Antibody design against an acyl-CoA dehydrogenase family protein from Bradyrhizobium sp.

Target sequence: MLSELRQEFAATAAQHDADGSFPFANFKRLAEARLLALTVPKRFGGLGGGISEAARLVAAVGAGEASTGLVLQMNCMMQYLLGRRQPPEQIMH

Starting antibody Fv, numbered sequentially along each chain: VH: QVQLQQSGAELARPGASVKLSCKASGYTFTDSHMNWVKQRTGQGLEWIGEINLENGDLYYNEKFKGKATLTADKSSSTAYMQLSSLTSEDSAVYFCTRLEVSYERGGTLRFYWGQGTLVTVSA VL: QAVVTQESALTTSPGETVTLTCRSSTGAVTTSNYPNWVQEKPDHLFTGLIGGTSNRMPGVPARFSGSLIGDKAALTITGAQTEDEAIYFCALFIGDNWVFGGGTKLTVL

Structure prediction before any mutation:
Amino acid sequence: MLSELRQEFAATAAQHDADGSFPFANFKRLAEARLLALTVPKRFGGLGGGISEAARLVAAVGAGEASTGLVLQMNCMMQYLLGRRQPPEQIMH
Amino acid sequence: QVQLQQSGAELARPGASVKLSCKASGYTFTDSHMNWVKQRTGQGLEWIGEINLENGDLYYNEKFKGKATLTADKSSSTAYMQLSSLTSEDSAVYFCTRLEVSYERGGTLRFYWGQGTLVTVSA
Amino acid sequence: QAVVTQESALTTSPGETVTLTCRSSTGAVTTSNYPNWVQEKPDHLFTGLIGGTSNRMPGVPARFSGSLIGDKAALTITGAQTEDEAIYFCALFIGDNWVFGGGTKLTVL
Repeated sequence: MLSELRQEFAATAAQHDADGSFPFANFKRLAEARLLALTVPKRFGGLGGGISEAARLVAAVGAGEASTGLVLQMNCMMQYLLGRRQPPEQIMH
Repeated sequence: QVQLQQSGAELARPGASVKLSCKASGYTFTDSHMNWVKQRTGQGLEWIGEINLENGDLYYNEKFKGKATLTADKSSSTAYMQLSSLTSEDSAVYFCTRLEVSYERGGTLRFYWGQGTLVTVSA
Repeated sequence: QAVVTQESALTTSPGETVTLTCRSSTGAVTTSNYPNWVQEKPDHLFTGLIGGTSNRMPGVPARFSGSLIGDKAALTITGAQTEDEAIYFCALFIGDNWVFGGGTKLTVL
């Protein structure tokens, strides 16, 4: 799926750069794929993904269309940080 | 190919502790959550808990708090579960399971299973 | 405490289509419960089949499919094979916990 997202978002990237338009369709596609809540905890309906999983998604998306990648990165980080407000006990290596 | 190799069978006396291991290969160890599941004969499957291998966050089924302790060693790609104060109720097969965030047909969660470790507690 | 309920046993024949179901005591099963299906064969050999309602695990034969049917998660085996005789568990994420069903013993005669 990640390579498909990259290619799909790349198809309209030059147009969005040229006219300054926001790529709403890219975010609709991510929502439909259940990827906008990647780093949201499972108890809140997200996938509970971490920074490494988010980075992989963001890299693929950003390679297709950079502004989508930037906004997605900020969204994933915000969701991750908010989800850790009540961190469980940590076990160190 | 994802593989979860669990440690060998354990025979222990009541009151002792055992530490089970689960060595992961075929994926980036920190990209997922390691879960542990208990299977007693005739009693189905019980979820014990989850460790987030990236940040160390822990989630326990309340029933197993104080019984199970989940840890991990990133350098060896190995997750551990220690069972303490063993009783006959702890005799079971214990599985490690990798909970993968999958992108293949949209974002979702999928379990890969280890081969299980038999723990027998007898006087 | 949430309970996940499955048929205790089902019998089918080679070539038949059979559907196993997975019900939650807390309400309708949705994609946010991330229904997972696992097969247990002798010697405690567990193989993940389906994750996230319908997402087939790598290497799992195409005859296995997952869905939501009404208020339940479902595992459908289209054209059952004799090697499909096994115990099938579902797991649902409910209230910060994974909850397993009691398992369905599938007999293929």

All structures here are predicted, and every binding outcome is computed from them rather than measured.

Round 1. The starting design, our first template, receives heavy-chain L58->H at a CDR-H2 position with no consistent target contact. The modelled interaction gets much weaker, and the mutation is dropped. The variant cannot be placed reliably on the target, a loss that the contacts do not explain.

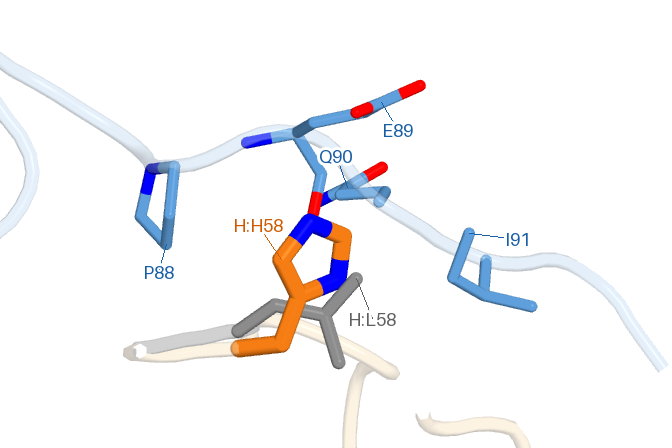
Heavy-chain L58->H is overlaid on the template's pose near target P88, E89, Q90 and I91, with the old side chain gray, the new one orange and the target blue. The close-ups each come from a single predicted structure, whose polar contacts are dashed; a bond that most other predictions lack is treated as absent in the text.

Round 2. Heavy-chain Y103->L changes a CDR-H3 residue that rests against target L2 and L35 and hydrogen-bonds to the E53 backbone. Light-chain Y34->R replaces a tyrosine that touches target L47 and hydrogen-bonds to target R34 and the G45 and G46 backbone. The pair is predicted to strengthen binding and joins the template. The leucine still meets L2, and the arginine keeps both backbone bonds, plausibly because it is a good donor to carbonyl oxygens. Neither mutation can be credited alone.

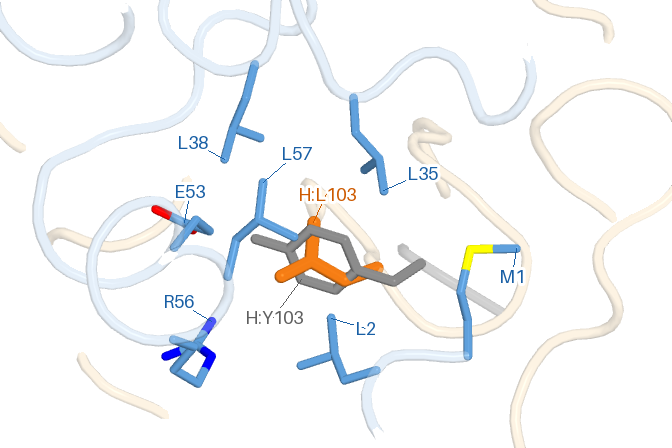
Heavy-chain Y103->L is shown with target L2, L35 and E53.

Round 3. The mutations are heavy-chain D31->N, Y59->E and G107->M. D31 hydrogen-bonds to target S52 and forms a salt bridge with R56, though it lies near the like-charged E53. Y59 leans on target R43, and G107 bonds backbone to backbone with A33. Together they are predicted to be very harmful, so the template stays. No dependable pose emerges, but crowding where glycine approaches the target is one possible cause.

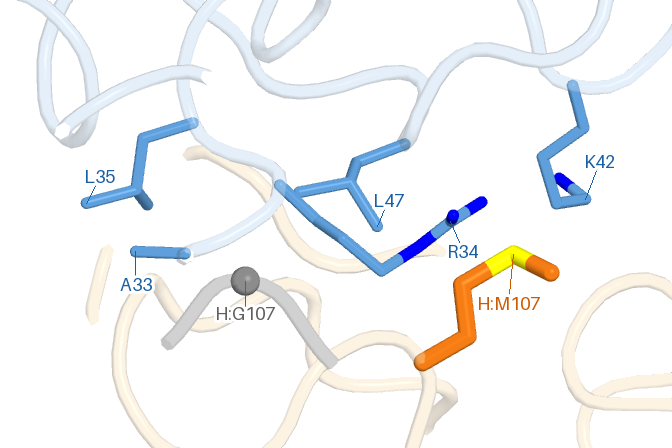
Heavy-chain G107->M is overlaid on the template's pose beside target A33, R34 and L35.

Round 4. Heavy-chain L103->V shortens the side chain that contacts target L2. This is predicted to weaken binding, and leucine is kept. Valine actually touches more residues, target L2, L35 and L38, so the contacts alone do not explain the result. Its shorter, beta-branched shape may fit this hydrophobic patch less well.

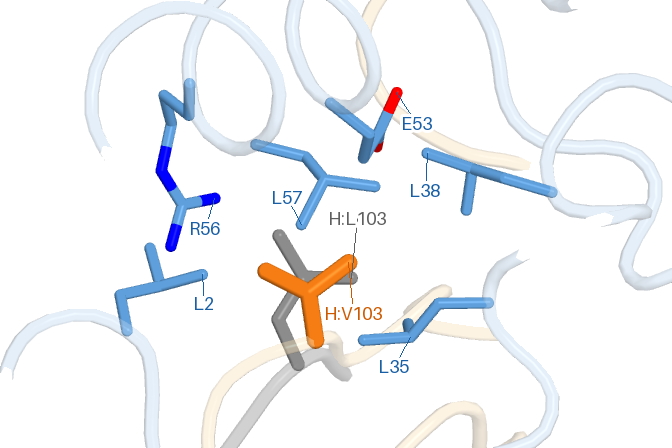
Heavy-chain L103->V is shown with target L2, L35 and L38.

Round 5. Light-chain F93->K replaces a CDR-L3 ring lying against target K42. The modelled interaction gets far weaker, and the template is unchanged. The variant has no trustworthy pose. A likely reason is that it trades a surface suited to lysine's hydrocarbon stem for a repelling positive charge.

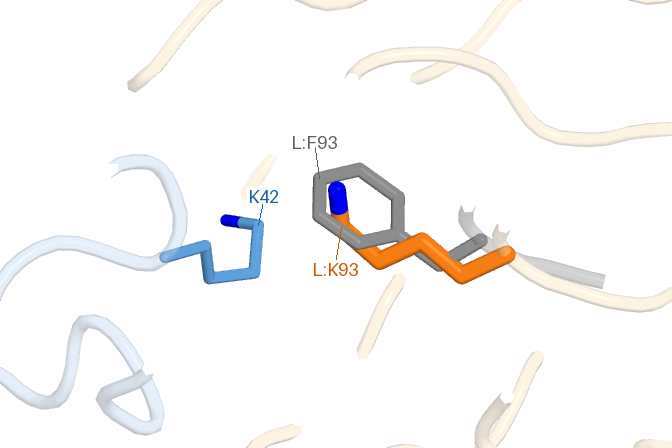
Light-chain F93->K is shown with target K42.

Round 6. Heavy-chain E50->L, L99->S and L103->R come together. E50 forms a salt bridge with target K42, L99 presses against that same lysine, and L103 contacts L2. The set is predicted to weaken binding greatly and is discarded. The model finds no settled pose. Removing two partners of K42 while putting a charge near hydrophobic residues could each contribute.

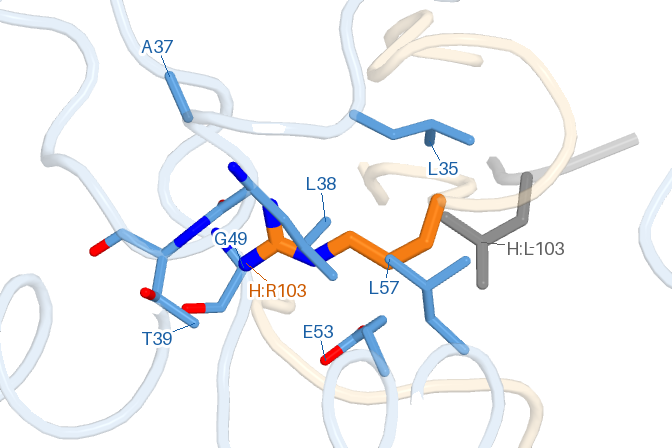
Heavy-chain L103->R is overlaid on the template's pose among target L35, L38, E53 and L57.

Round 7. Heavy-chain T108->W enlarges a CDR-H3 residue that only grazes target L47. The mutation is predicted to be very harmful and is left behind. No reliable pose is found, perhaps because the bulky indole ring lacks room here.

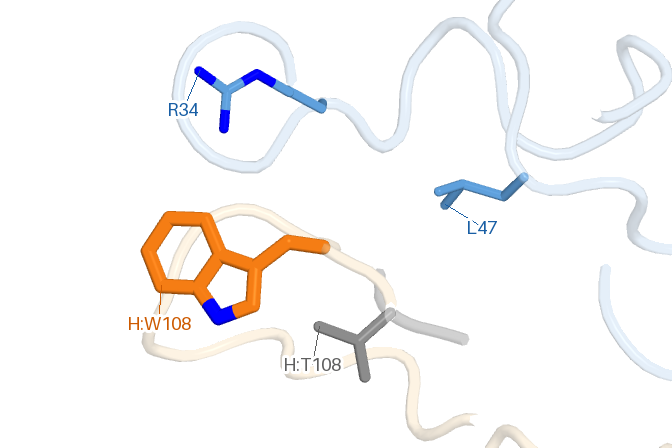
Heavy-chain T108->W is shown with target R34 and L47.

Round 8. Heavy-chain S32->G and N52->T accompany light-chain F93->Y. S32 has no lasting target contact, N52 brushes target G48, and F93 lies against K42. The modelled interaction gets stronger, and all three enter the template. G32 now lightly touches target E53, T52 makes no regular contact, and Y93 keeps a ring against K42. These small shifts neither explain the gain nor single out one mutation.

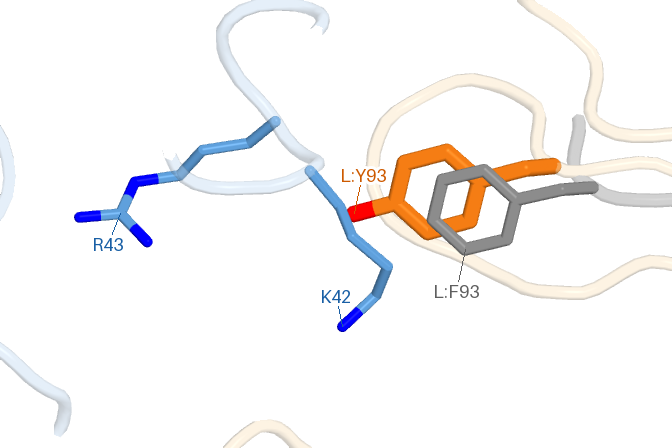
Light-chain F93->Y is shown with target K42 and R43.

Round 9. Heavy-chain Y59->L and V101->M are combined with light-chain T31->P. Y59 rests on target R43 and hydrogen-bonds to it, V101 nestles against L47, G49 and E53, and T31 skims target R34. Predicted binding weakens sharply, so none is retained. The pose is uncertain, leaving a lost hydroxyl bond, crowding by methionine and a proline-distorted loop as possible causes.

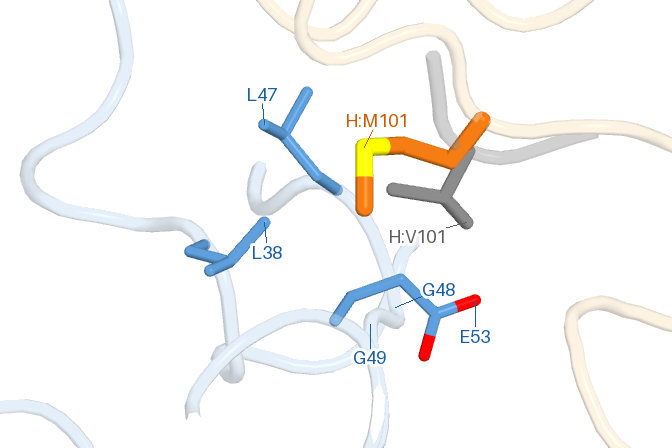
Heavy-chain V101->M is shown with target L47, G49 and E53.

Round 10. Heavy-chain D57->E lengthens the acid that forms a salt bridge with target R84. The change is predicted to be harmless but brings no gain, and D57 stays. Glutamate touches R84 without the bridge, and heavy-chain N55 loses its contact with that arginine. This particular bridge therefore seems dispensable, at least when an acid remains nearby.

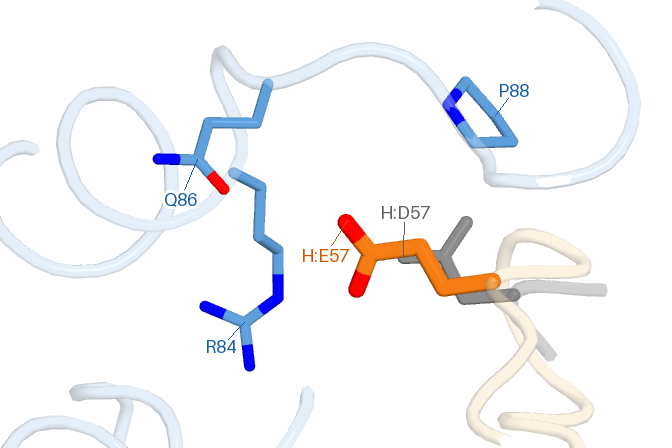
Heavy-chain D57->E is shown with target R84, Q86 and P88.

Round 11. Heavy-chain G107->S alters the glycine bonded to the backbone of target A33, while light-chain D96->P replaces a residue touching target R43. The modelled interaction gets much weaker, and both are rejected. Serine hydrogen-bonds to the backbone of target A33 and R34 and touches L35 and L47. Proline loses R43, which light-chain Y93 picks up. The added contacts may come at the cost of loop strain from either mutation.

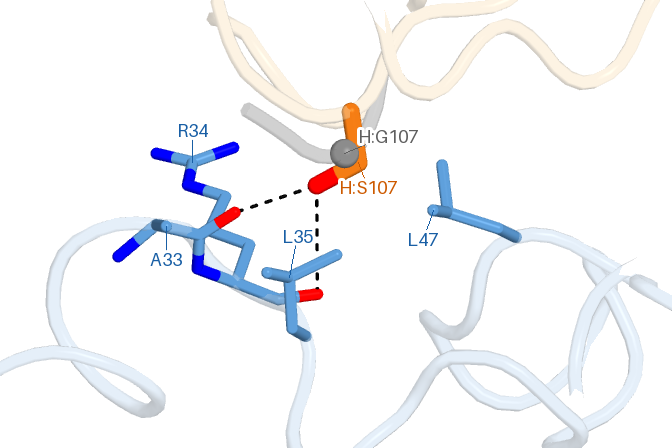
Heavy-chain G107->S is shown with target A33, R34, L35 and L47.

Round 12. Heavy-chain D57->S and L99->F are paired with light-chain R34->N. D57 bridges to target R84, and L99 contacts K42. The light-chain arginine bonds to the backbone of target K42, G45 and G46, despite lying near the target's own R34. The combination is predicted to weaken binding severely, and the template holds. S57 scarcely reaches R84, F99 loses K42, and N34 exchanges the backbone bonds for one to target R34. Easing the charge repulsion apparently cannot offset these losses.

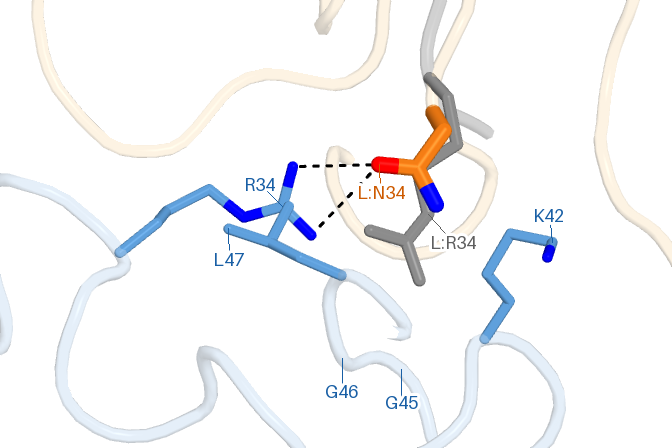
Light-chain R34->N is shown with target R34, K42, G45 and G46.

Round 13. The mutations are heavy-chain L99->I and G106->H, with light-chain Y93->W. L99 and Y93 both contact target K42, while G106 brushes M1, A33 and L35. They are predicted to be very harmful together and are not kept. H106 meets target A33 and R34, and W93 retains K42 and adds a bond to its backbone. However, I99 loses K42, and heavy-chain Y59 loses its bond to R43. Like phenylalanine, isoleucine may have the wrong shape for position 99, though neither is tested alone.

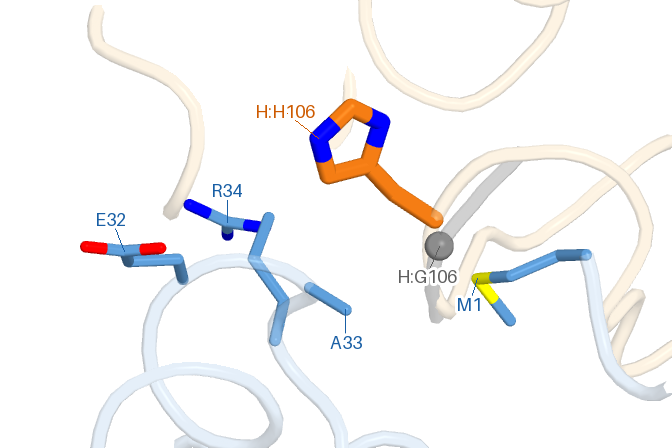
Heavy-chain G106->H is shown with target M1, A33 and R34.

Round 14. Light-chain Y93->K replaces the tyrosine resting against target K42. The modelled interaction gets weaker, so tyrosine remains. The new lysine still touches K42, and heavy-chain H33 gains a hydrogen bond to K42, but heavy-chain E54 loses contact with I51. As in round 5, a positive charge seems a poorer neighbour for K42 than an aromatic ring.

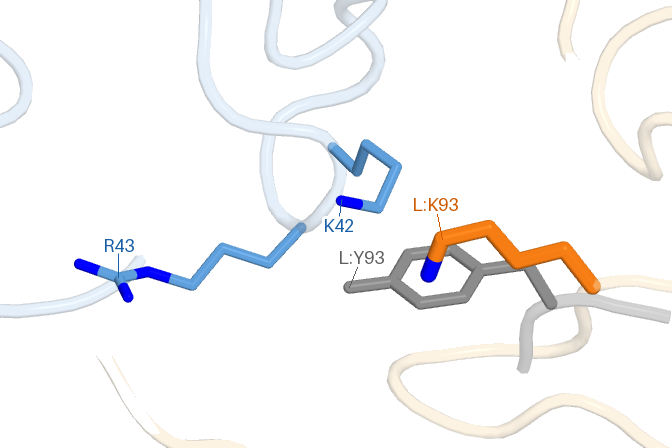
Light-chain Y93->K is shown with target K42 and R43.

Round 15. Heavy-chain D31->Y and L103->M are tried together. D31 bonds to target S52 and bridges to R56 near E53, while L103 contacts L2 and L38. Predicted binding is essentially unchanged, and the template is retained. Y31 lies against S52 and R56, and M103 spreads across L2, L35, L38, E53 and R56. Broader surface contact may balance the lost polar bonds, including one from heavy-chain E54 to target Y80.

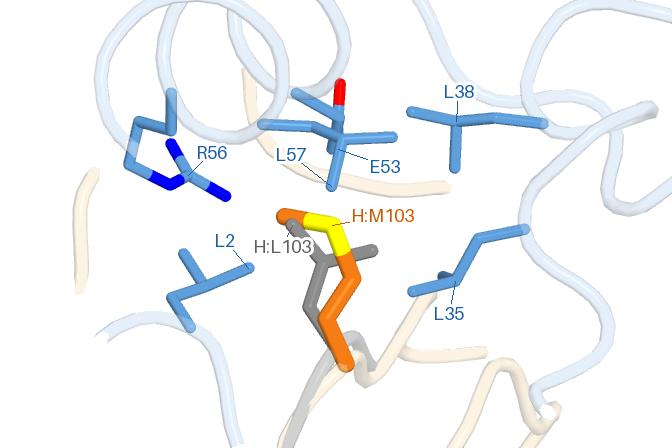
Heavy-chain L103->M is shown with target L2, L35, L38, E53 and R56.

Round 16. Heavy-chain H33->N and T108->D join light-chain Y93->F. H33 sits against target G48 and bonds to its backbone, T108 grazes L47, and Y93 contacts K42. The modelled interaction gets far weaker, and the set is discarded. D108 forms a salt bridge with target R34, and F93 touches K42 and R43. However, N33 loses G48, heavy-chain E54 loses G50 and I51, and heavy-chain D31 loses its R56 bridge. A loosened hold on the target's glycine-rich loop may be responsible.

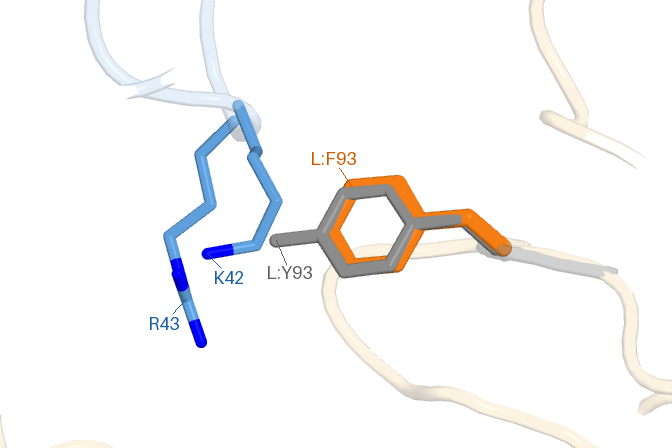
Light-chain Y93->F is shown with target K42 and R43.

Round 17. Heavy-chain T108->D is now made alone, at the threonine just touching target L47. It is predicted to be helpful and enters the template. Aspartate bridges to target R34, and heavy-chain L103 gains contact with E53, although heavy-chain D31 loses its R56 bridge. A compact acid probably suits this positive neighbourhood. This points to the other mutations in round 16, especially H33->N, since earlier templates tolerate light-chain F93.

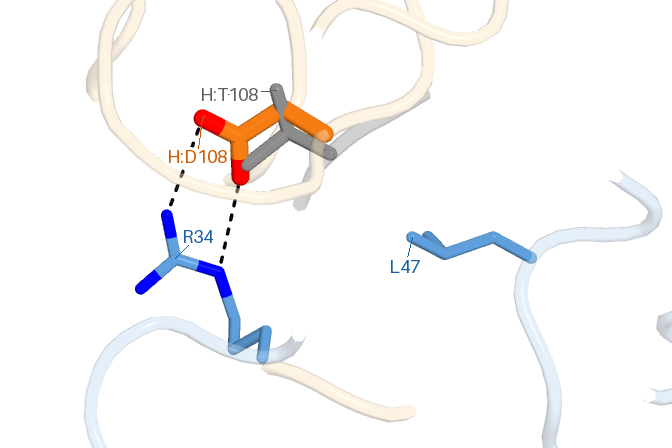
Heavy-chain T108->D is shown with target R34 and L47.

The best design overall carries heavy-chain S32->G, N52->T, Y103->L and T108->D, with light-chain Y34->R and F93->Y. It is predicted to bind much more strongly than the starting design, with moderate confidence in the modelled interface.

Final sequence: VH: QVQLQQSGAELARPGASVKLSCKASGYTFTDGHMNWVKQRTGQGLEWIGEITLENGDLYYNEKFKGKATLTADKSSSTAYMQLSSLTSEDSAVYFCTRLEVSLERGGDLRFYWGQGTLVTVSA VL: QAVVTQESALTTSPGETVTLTCRSSTGAVTTSNRPNWVQEKPDHLFTGLIGGTSNRMPGVPARFSGSLIGDKAALTITGAQTEDEAIYFCALYIGDNWVFGGGTKLTVL

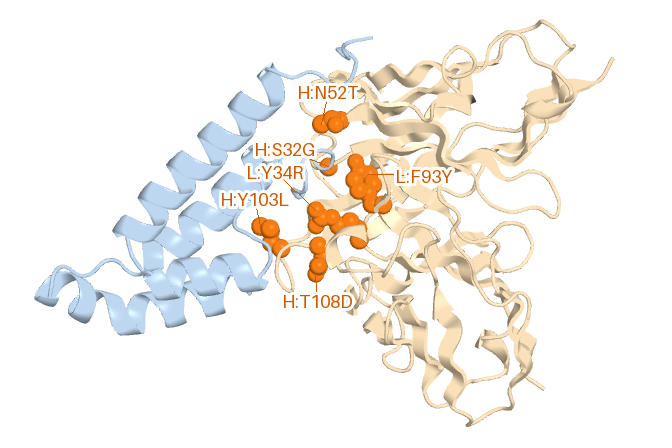
The final complex shows the target in pale blue, the antibody in pale orange and the mutated side chains as orange spheres.

The predictions favor a binder that surrounds target K42 with an acid at heavy-chain 50, leucine at heavy-chain 99 and tyrosine or phenylalanine at light-chain 93. Along the target's glycine-rich loop, they favor backbone hydrogen bonds from light-chain R34 and heavy-chain H33 and E54, with heavy-chain V101 and L109 against target L47. Target L2 suits a medium-sized hydrophobic residue at heavy-chain 103, such as leucine or possibly methionine. Target R34 suits aspartate at heavy-chain 108, while the salt bridges to R56 and R84 appear less essential.

The predictions argue against lysine at light-chain 93, valine at heavy-chain 103, tryptophan at heavy-chain 108 and histidine at heavy-chain 58. Keeping heavy-chain G106, G107 and Y59 also looks prudent, although the evidence for these, as for heavy-chain H33, E50 and L99, comes only from combined mutations.